The target is the protein component of Mycoplasma ribonuclease P, possibly just one domain of it: MKKKYRLLKRPDFEKTLKRGTKVSSSNFICYYLKDLSSLNIRIGIIIPKKKCKSSPNRKYLKRLFWAFSREENLNFFPKVKCVFFYRSEFLQNFSKKRVNFEEMRLDFLSVVLRIENRVNK

The starting binder is a nanobody, numbered sequentially along its chain: QVQLVESGGALVQPGGSLRLSCAASGFIFNALLMRWYRQAPGKEREWVAGMRYISGRISYEDSVKGRFTISRDDARNTVYLQMNSLKPEDTAVYYCNVFNSREYWGQGTQVTVSS

Computed backbone of the complex, before any changes:
Amino acid sequence: MKKKYRLLKRPDFEKTLKRGTKVSSSNFICYYLKDLSSLNIRIGIIIPKKKCKSSPNRKYLKRLFWAFSREENLNFFPKVKCVFFYRSEFLQNFSKKRVNFEEMRLDFLSVVLRIENRVNK
Amino acid sequence: QVQLVESGGALVQPGGSLRLSCAASGFIFNALLMRWYRQAPGKEREWVAGMRYISGRISYEDSVKGRFTISRDDARNTVYLQMNSLKPEDTAVYYCNVFNSREYWGQGTQVTVSS
């Protein structure tokens, strides 16, 4: 995923989590905050150690998340900051062999589209 | 339930124009995202253009900006791709894609740009 769509700075994560609006789906929780100062949607993912203690699994789950975030899914969206989490239930039952990539990709897409609908009011 | 049928693919000379159509049946008003993809022989399917139903926001892949235009006709339940200034590298099967909680694909229409 191109760097222009990534949320990179710690203060941006903290502000979005503190002041953002929550959206939930089957696999994700996302906090978003409207940001007119940005040219693009900006997305970050957090996988807390207390929810997923295995470092290799956290790395895998981050790579998996970025695979959902293909450019064509992002270049429609309004200027917002987003911080994603995998839901606790997903992480508790996580197995690399049971990952349904397509279902998760579509779930991610539904979240970002719902955010756009709410922001473009 | 939902069916997408593309049409309008043809053989054209470089510099020519085509308009592709994607007729949808089964539903119209729930489409959140309408997209065109293309796949050249031996290559991965790639995104070309997209349109949001509610906001009307449109975006294009860089190599087609200024040459291709996505549009829609709600009365006909149809999405269009107007392709101008066609180049040999635009040769591909073009697919319509609609997303509304589920993802739907058409069967594709062949576009060939050759002398």

All structures and binding outcomes here are computed predictions, and none comes from an assay.

## R35G/S59I

The binder's Arg35, in CDR1, hydrogen-bonds to the target's Asn73 and lies near the like-charged Arg105. Ser59, in CDR2, hydrogen-bonds to target Asn75 and rests against it and Phe76. How does R35G/S59I change predicted binding?

It erodes it badly, and no reliable pose emerges. Neither new side chain can hydrogen-bond, which may matter, but we cannot apportion the loss between them.

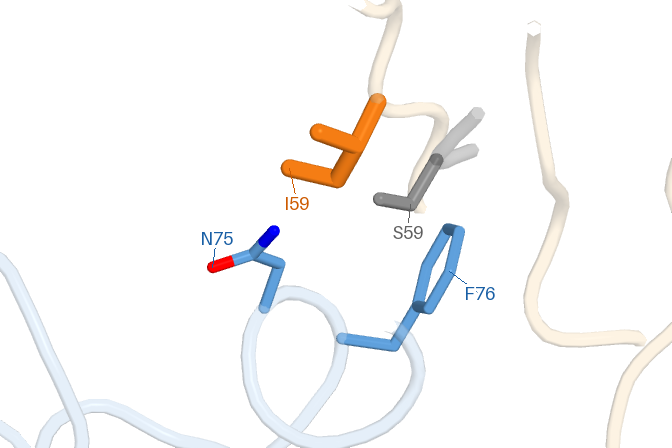
S59I beside target Asn75 and Phe76, with the old side chain gray, the new one orange and target residues blue. In every panel, a dashed line is a polar contact in that particular model; the description keeps to bonds found in a majority of the models.

## L33F/G50V

Leu33, in CDR1, lies against the target's Phe76 and Leu109, while Gly50, in CDR2, just grazes Phe76. What does L33F/G50V do to modelled binding?

It weakens it greatly, leaving the binder's placement uncertain. Both mutations add bulk near target Phe76, so crowding by either is plausible.

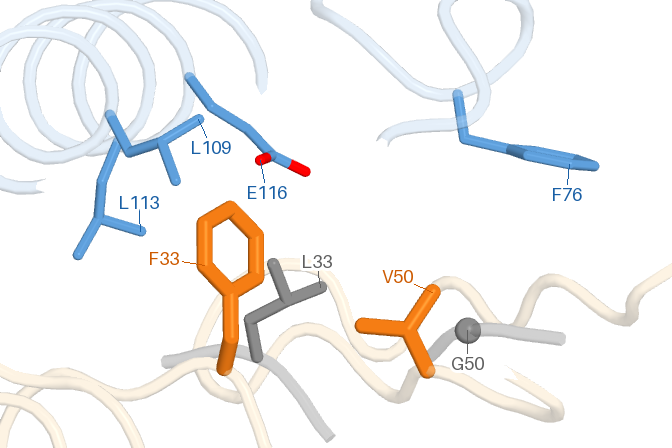
L33F/G50V with target Phe76, Leu109, Leu113 and Glu116.

## L32S

Leu32, in CDR1, leans on the target's Leu113. Is the L32S variant expected to bind more tightly than the parent sequence, still our starting design?

Yes, more tightly. Ser32 makes no lasting contact with the target, so the contacts do not explain the gain. L32S is carried forward into the parent sequence.

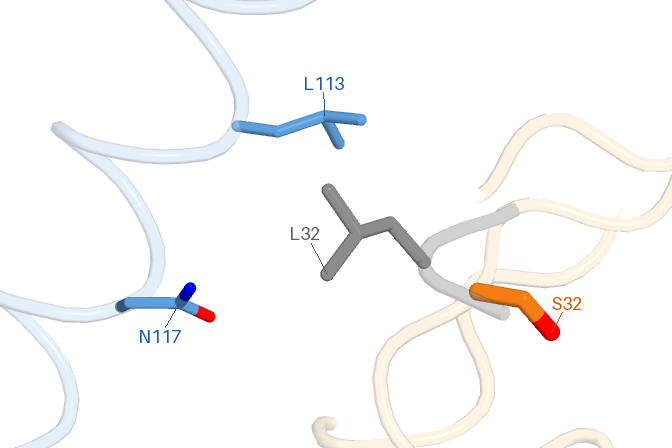
L32S near target Leu113 and Asn117.

## F99N

Phe99, in CDR3, covers the target's helical residues Leu106, Leu109, Ser110 and Leu113. With F99N, would you predict a stronger or weaker binder?

Much weaker, with no dependable pose. A small polar amide is probably a poor substitute for a broad nonpolar ring on this leucine-rich surface.

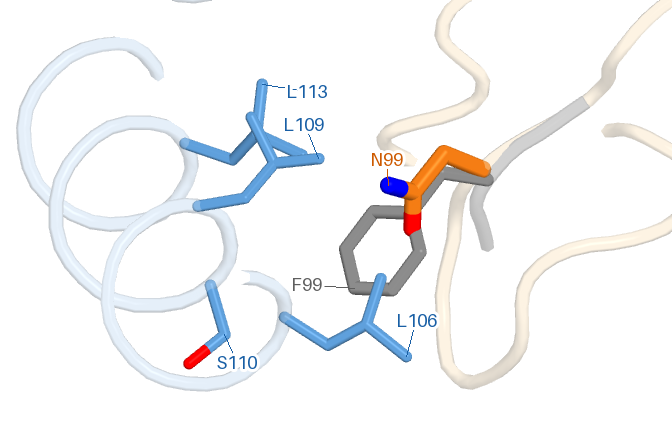
F99N laid onto the earlier design's pose, with target Leu106, Leu109, Ser110 and Leu113.

## G50N

The binder's Gly50 has no side chain and only brushes target Phe76. Can you say briefly how G50N changes computed binding?

It erodes it sharply, and the complex again has no trustworthy arrangement. Asparagine may intrude on space that the target's ring needs.

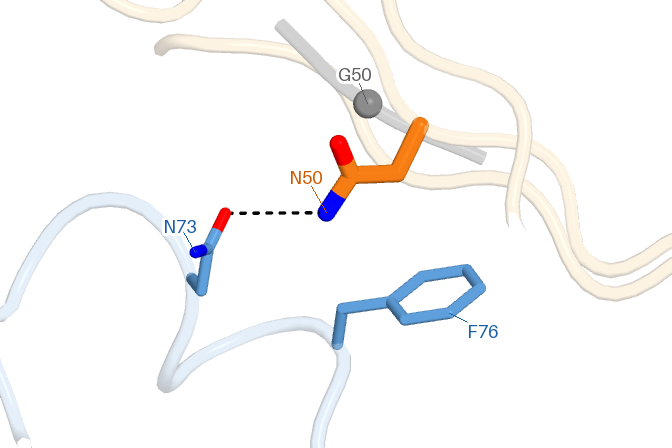
G50N near target Asn73 and Phe76.

## R52F

In the parent sequence, Arg52 of CDR2 lies against the target's Leu113 and Glu116, forms a salt bridge with Glu116 and hydrogen-bonds to Asn117. What does R52F do to predicted binding?

It strengthens it greatly. Phe52 meets target Phe76, Leu113 and Glu116. The binder's Arg57 takes up a salt bridge to Glu116 and, with Ser55, reaches target Asn120, although it stops resting on Phe76 and binder Ser59 loses its hydrogen bond to Asn75. The ring likely suits this largely nonpolar spot, while a neighbor supplies the charge. R52F joins L32S in the parent sequence.

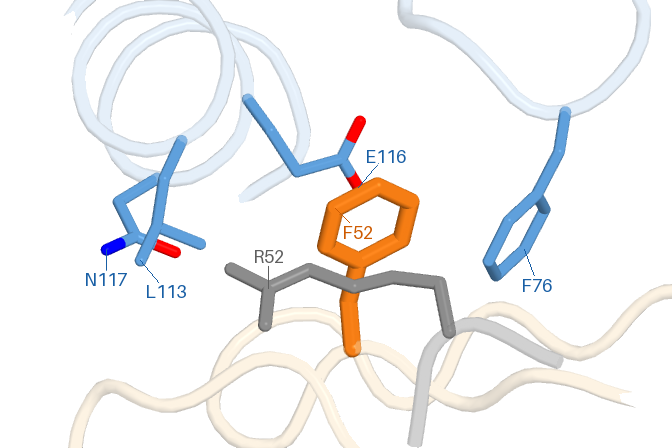
R52F among target Phe76, Leu113, Glu116 and Asn117.

## F52H

The binder's Phe52 now sits against target Phe76, Leu113 and Glu116. Does the F52H variant bind more tightly than the parent sequence in the prediction?

No, far less tightly. His52 keeps Phe76 and Glu116 and hydrogen-bonds to target Glu116 and Asn117, but loses Leu113. The new bonds apparently cannot repay the loss of a larger, more hydrophobic ring.

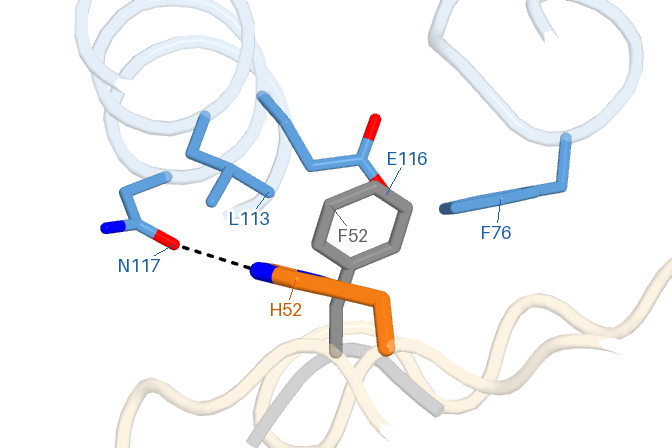
F52H with target Phe76, Leu113, Glu116 and Asn117.

## R57L

Arg57, in CDR2, hydrogen-bonds to the backbone of target Phe76, forms a salt bridge with Glu116 and touches Asn120, though it is close to the positive Lys79. Would R57L make a stronger or weaker binder in the model?

Weaker. Leu57 touches only Phe76, and binder Leu33 slips off target Leu109. A new salt bridge from framework Arg45 to target Glu71 does not make up the difference. Arginine's reach and polar tip seem worth the nearby like charge.

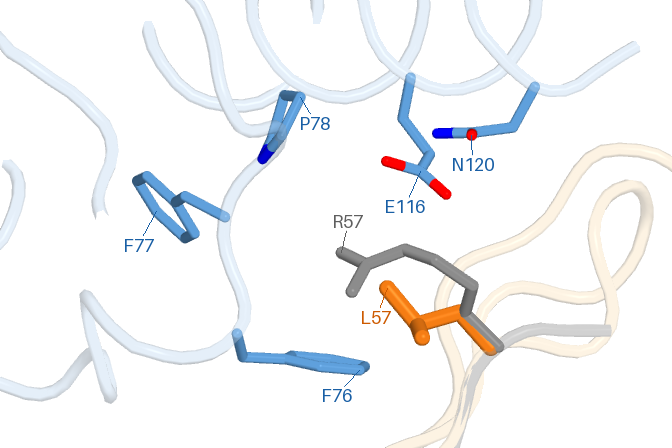
R57L with target Phe76, Phe77, Pro78, Glu116 and Asn120.

## F52N

The ring of binder Phe52 spans target Phe76, Leu113 and Glu116. How is F52N predicted to change binding?

It erodes it severely. Asn52 only skims those residues and Phe77, and the binder's Arg35 loses a salt bridge to target Glu72. Asparagine is probably too short and polar to fill the site.

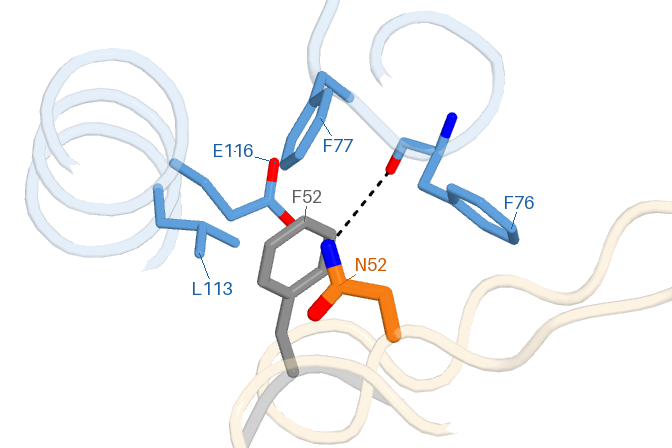
F52N beside target Phe76, Phe77, Leu113 and Glu116.

## G50W

Gly50 of the binder makes only glancing contact with target Phe76. What does G50W do to computed binding?

It weakens it greatly. Trp50 does reach the target's Asn73, Phe76 and Phe77, but binder Leu33 loses Phe76. The added bulk seems to disturb an existing fit, so new contacts need not mean a better interface.

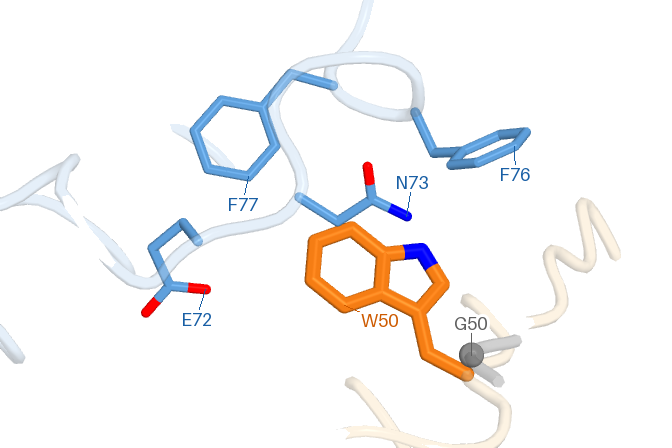
G50W with target Glu72, Asn73, Phe76 and Phe77.

## A31Y

Ala31, in CDR1, is only just in reach of the target's Leu113 and Asn117. Should we expect the A31Y variant to bind more tightly than the parent sequence?

No, about as tightly. Tyr31 grazes the same residues, while framework Trp47 loses contact with target Phe76. The position probably lies at the rim, where a large ring adds little. The parent sequence keeps alanine.

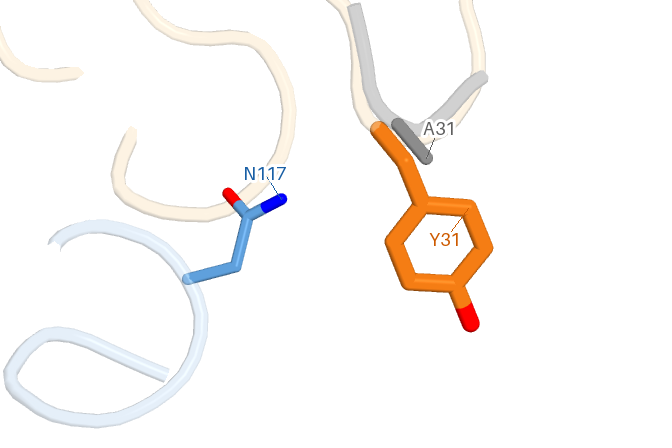
A31Y near target Asn117.

## F52T

Binder Phe52 rests on target Phe76, Leu113 and Glu116. If F52T were made, would you call the predicted binder stronger or weaker?

Far weaker. Thr52 retains only Phe76, and the binder's Arg57 trades target Asn120 for Phe76. A short, partly polar side chain seems unable to span the gap between Phe76 and the helical Leu113.

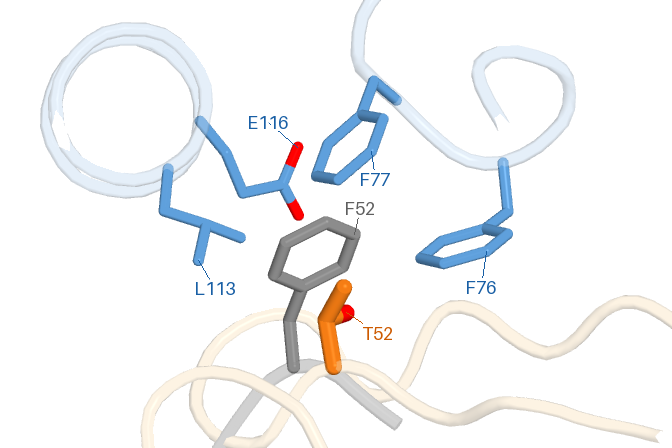
F52T with target Phe76, Phe77, Leu113 and Glu116.

## F52V

Start again from binder Phe52, in contact with target Phe76, Leu113 and Glu116. How does F52V change modelled binding?

It erodes it, though less than threonine does. Val52 keeps all of those partners, and binder Leu33 gains target Leu113, while Arg57 again leaves Asn120. Valine is shaped like threonine but wholly nonpolar, which suggests that hydrophobicity helps here and that phenylalanine's larger surface helps further.

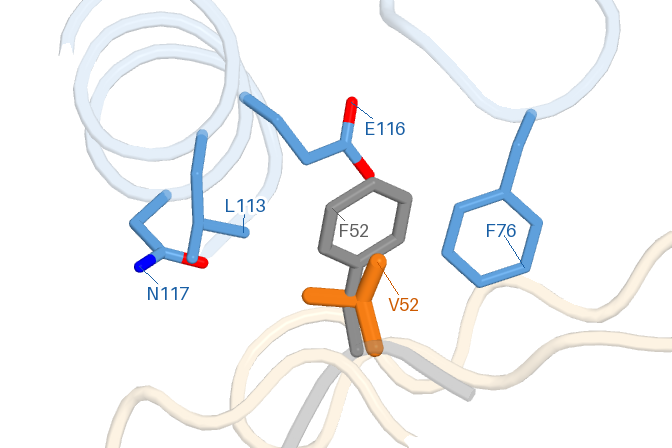
F52V among target Phe76, Leu113, Glu116 and Asn117.

## L33Q/F99W

The binder's Leu33 touches target Phe76 and Leu109, and its Phe99 lies across Leu106, Leu109, Ser110 and Leu113. What is L33Q/F99W expected to do to binding?

It weakens it heavily. Gln33 keeps only Phe76, and Trp99 only Leu109 and Leu113, although framework Tyr37 and Arg45 gain polar links to target Glu71. Poorer coverage of the target's leucines is a likely cause, but either mutation could be responsible.

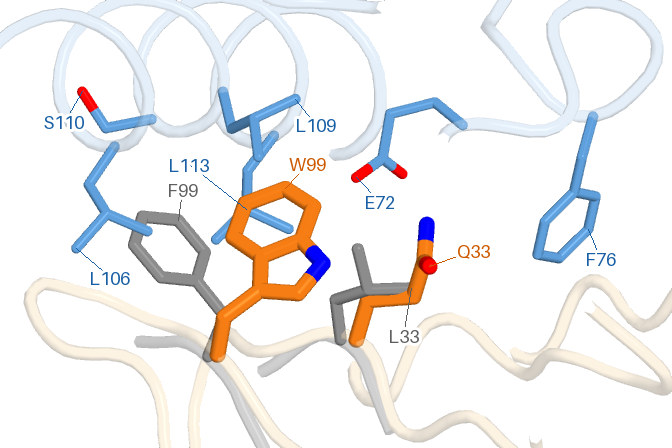
L33Q/F99W with target Glu72, Phe76, Leu106, Leu109, Ser110 and Leu113.

## G50Q

Binder Gly50 sits at the very edge of contact with target Phe76. Is the G50Q variant predicted to bind more tightly than the parent sequence?

No, less tightly. Gln50 settles against Phe76, but the binder's Leu33 and Phe52 both lose it. Flexibility may explain why glutamine costs less than asparagine or tryptophan, yet every replacement tried suggests that this space is best left open.

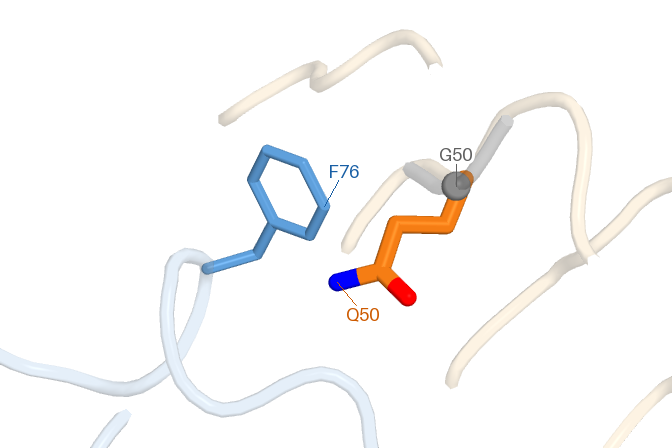
G50Q beside target Phe76.

## F52Y/S59E

In the parent sequence, Phe52 meets target Phe76, Leu113 and Glu116, and Ser59 touches Phe76. Would you expect F52Y/S59E to give a stronger or weaker binder?

Stronger, by the prediction. Tyr52 keeps the ring's contacts and adds a hydrogen bond to the backbone of Phe76, while Glu59 still touches that residue. Framework Tyr37 hydrogen-bonds to the backbone of target Glu71, and Arg45 forms a salt bridge with its side chain. The tyrosine hydroxyl is a plausible contributor, but neither mutation is tested alone. Both enter the parent sequence.

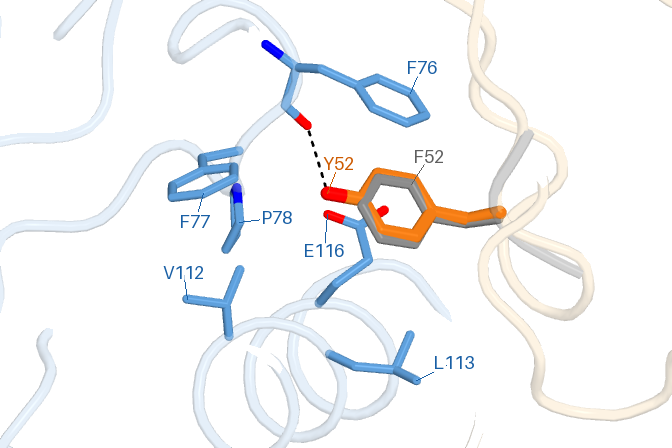
F52Y with target Phe76, Phe77, Pro78, Val112, Leu113 and Glu116.

## Y52V

The binder's Tyr52 lies against target Phe76, Leu113 and Glu116 and hydrogen-bonds to the Phe76 backbone. How does Y52V change predicted binding?

It erodes it greatly. Val52 loses Leu113 and the hydrogen bond, and the framework's polar links to target Glu71 disappear. Even with binder Glu59 present, the interface appears to need a large ring here.

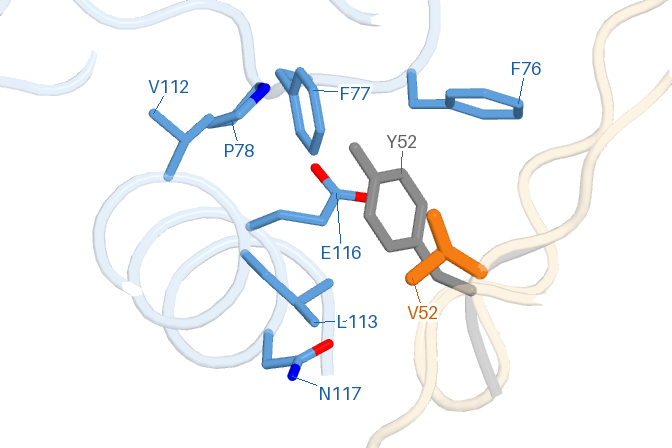
Y52V with target Phe76, Phe77, Pro78, Val112, Leu113, Glu116 and Asn117.

## Y52D/E103L

Binder Tyr52 hydrogen-bonds to the target's Phe76 backbone and contacts Phe76, Leu113 and Glu116. Glu103, in CDR3, forms a salt bridge with target Arg105, touches Leu106 and lies near the like-charged Glu102. What does Y52D/E103L do to computed binding?

It weakens it greatly. Asp52 gives up the ring's contacts and puts a negative charge near Glu116, while Leu103 keeps Leu106 but loses the salt bridge. Either change could hurt, and their effects cannot be separated.

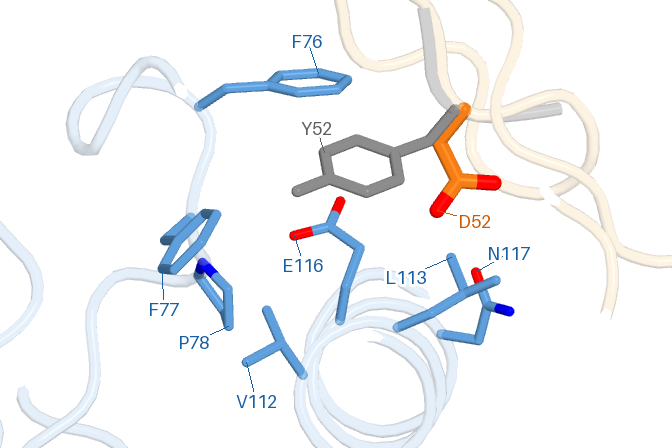
Y52D with target Phe76, Phe77, Pro78, Val112, Leu113, Glu116 and Asn117.

## What the target wants

The best design carries L32S/R52Y/S59E relative to the start. It is predicted to bind far better than the starting nanobody, with a confidently modelled interface.

Its sequence is: QVQLVESGGALVQPGGSLRLSCAASGFIFNASLMRWYRQAPGKEREWVAGMYYISGRIEYEDSVKGRFTISRDDARNTVYLQMNSLKPEDTAVYYCNVFNSREYWGQGTQVTVSS

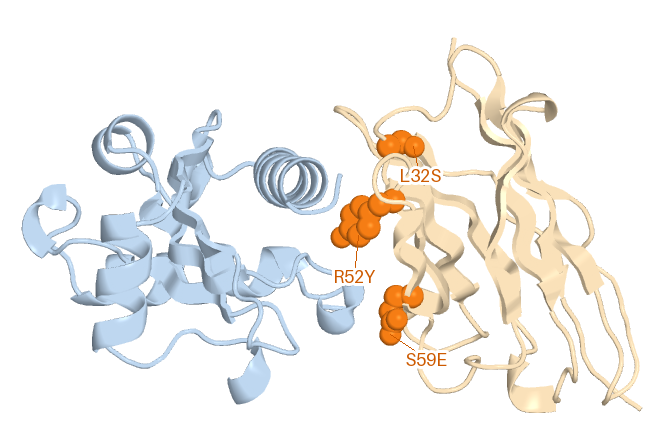
The whole final complex, with the target pale blue, the binder pale orange and side chains that differ from the start as orange spheres.

The predictions favor a binder that surrounds the target's Phe76 and covers its helical leucines. Binder position 52 wants a large, mostly nonpolar ring, either phenylalanine or tyrosine, the latter tested only alongside Glu59. Phe99 is favored over the target's Leu106, Leu109 and Leu113. Binder Leu33 and Trp47 also border Phe76, though neither is varied alone, and glycine at position 50 appears to leave that ring room.

Around this core, the predictions favor arginine at binder position 57, reaching target Glu116 and the Phe76 backbone. The best design also pairs its Arg35, Arg45 and Glu103 with the target's Glu72, Glu71 and Arg105, respectively, though the worth of each pair is not isolated. At the binder's rim, serine is preferred to leucine at 32, and position 31 tolerates tyrosine without gain.

They argue against adding a side chain at binder position 50, putting small or strongly polar residues at 52 or 99, and trading Arg57 for leucine. Extra contacts and hydrogen bonds do not appear to pay when they cost the nonpolar fit around the target's Phe76 and Leu113.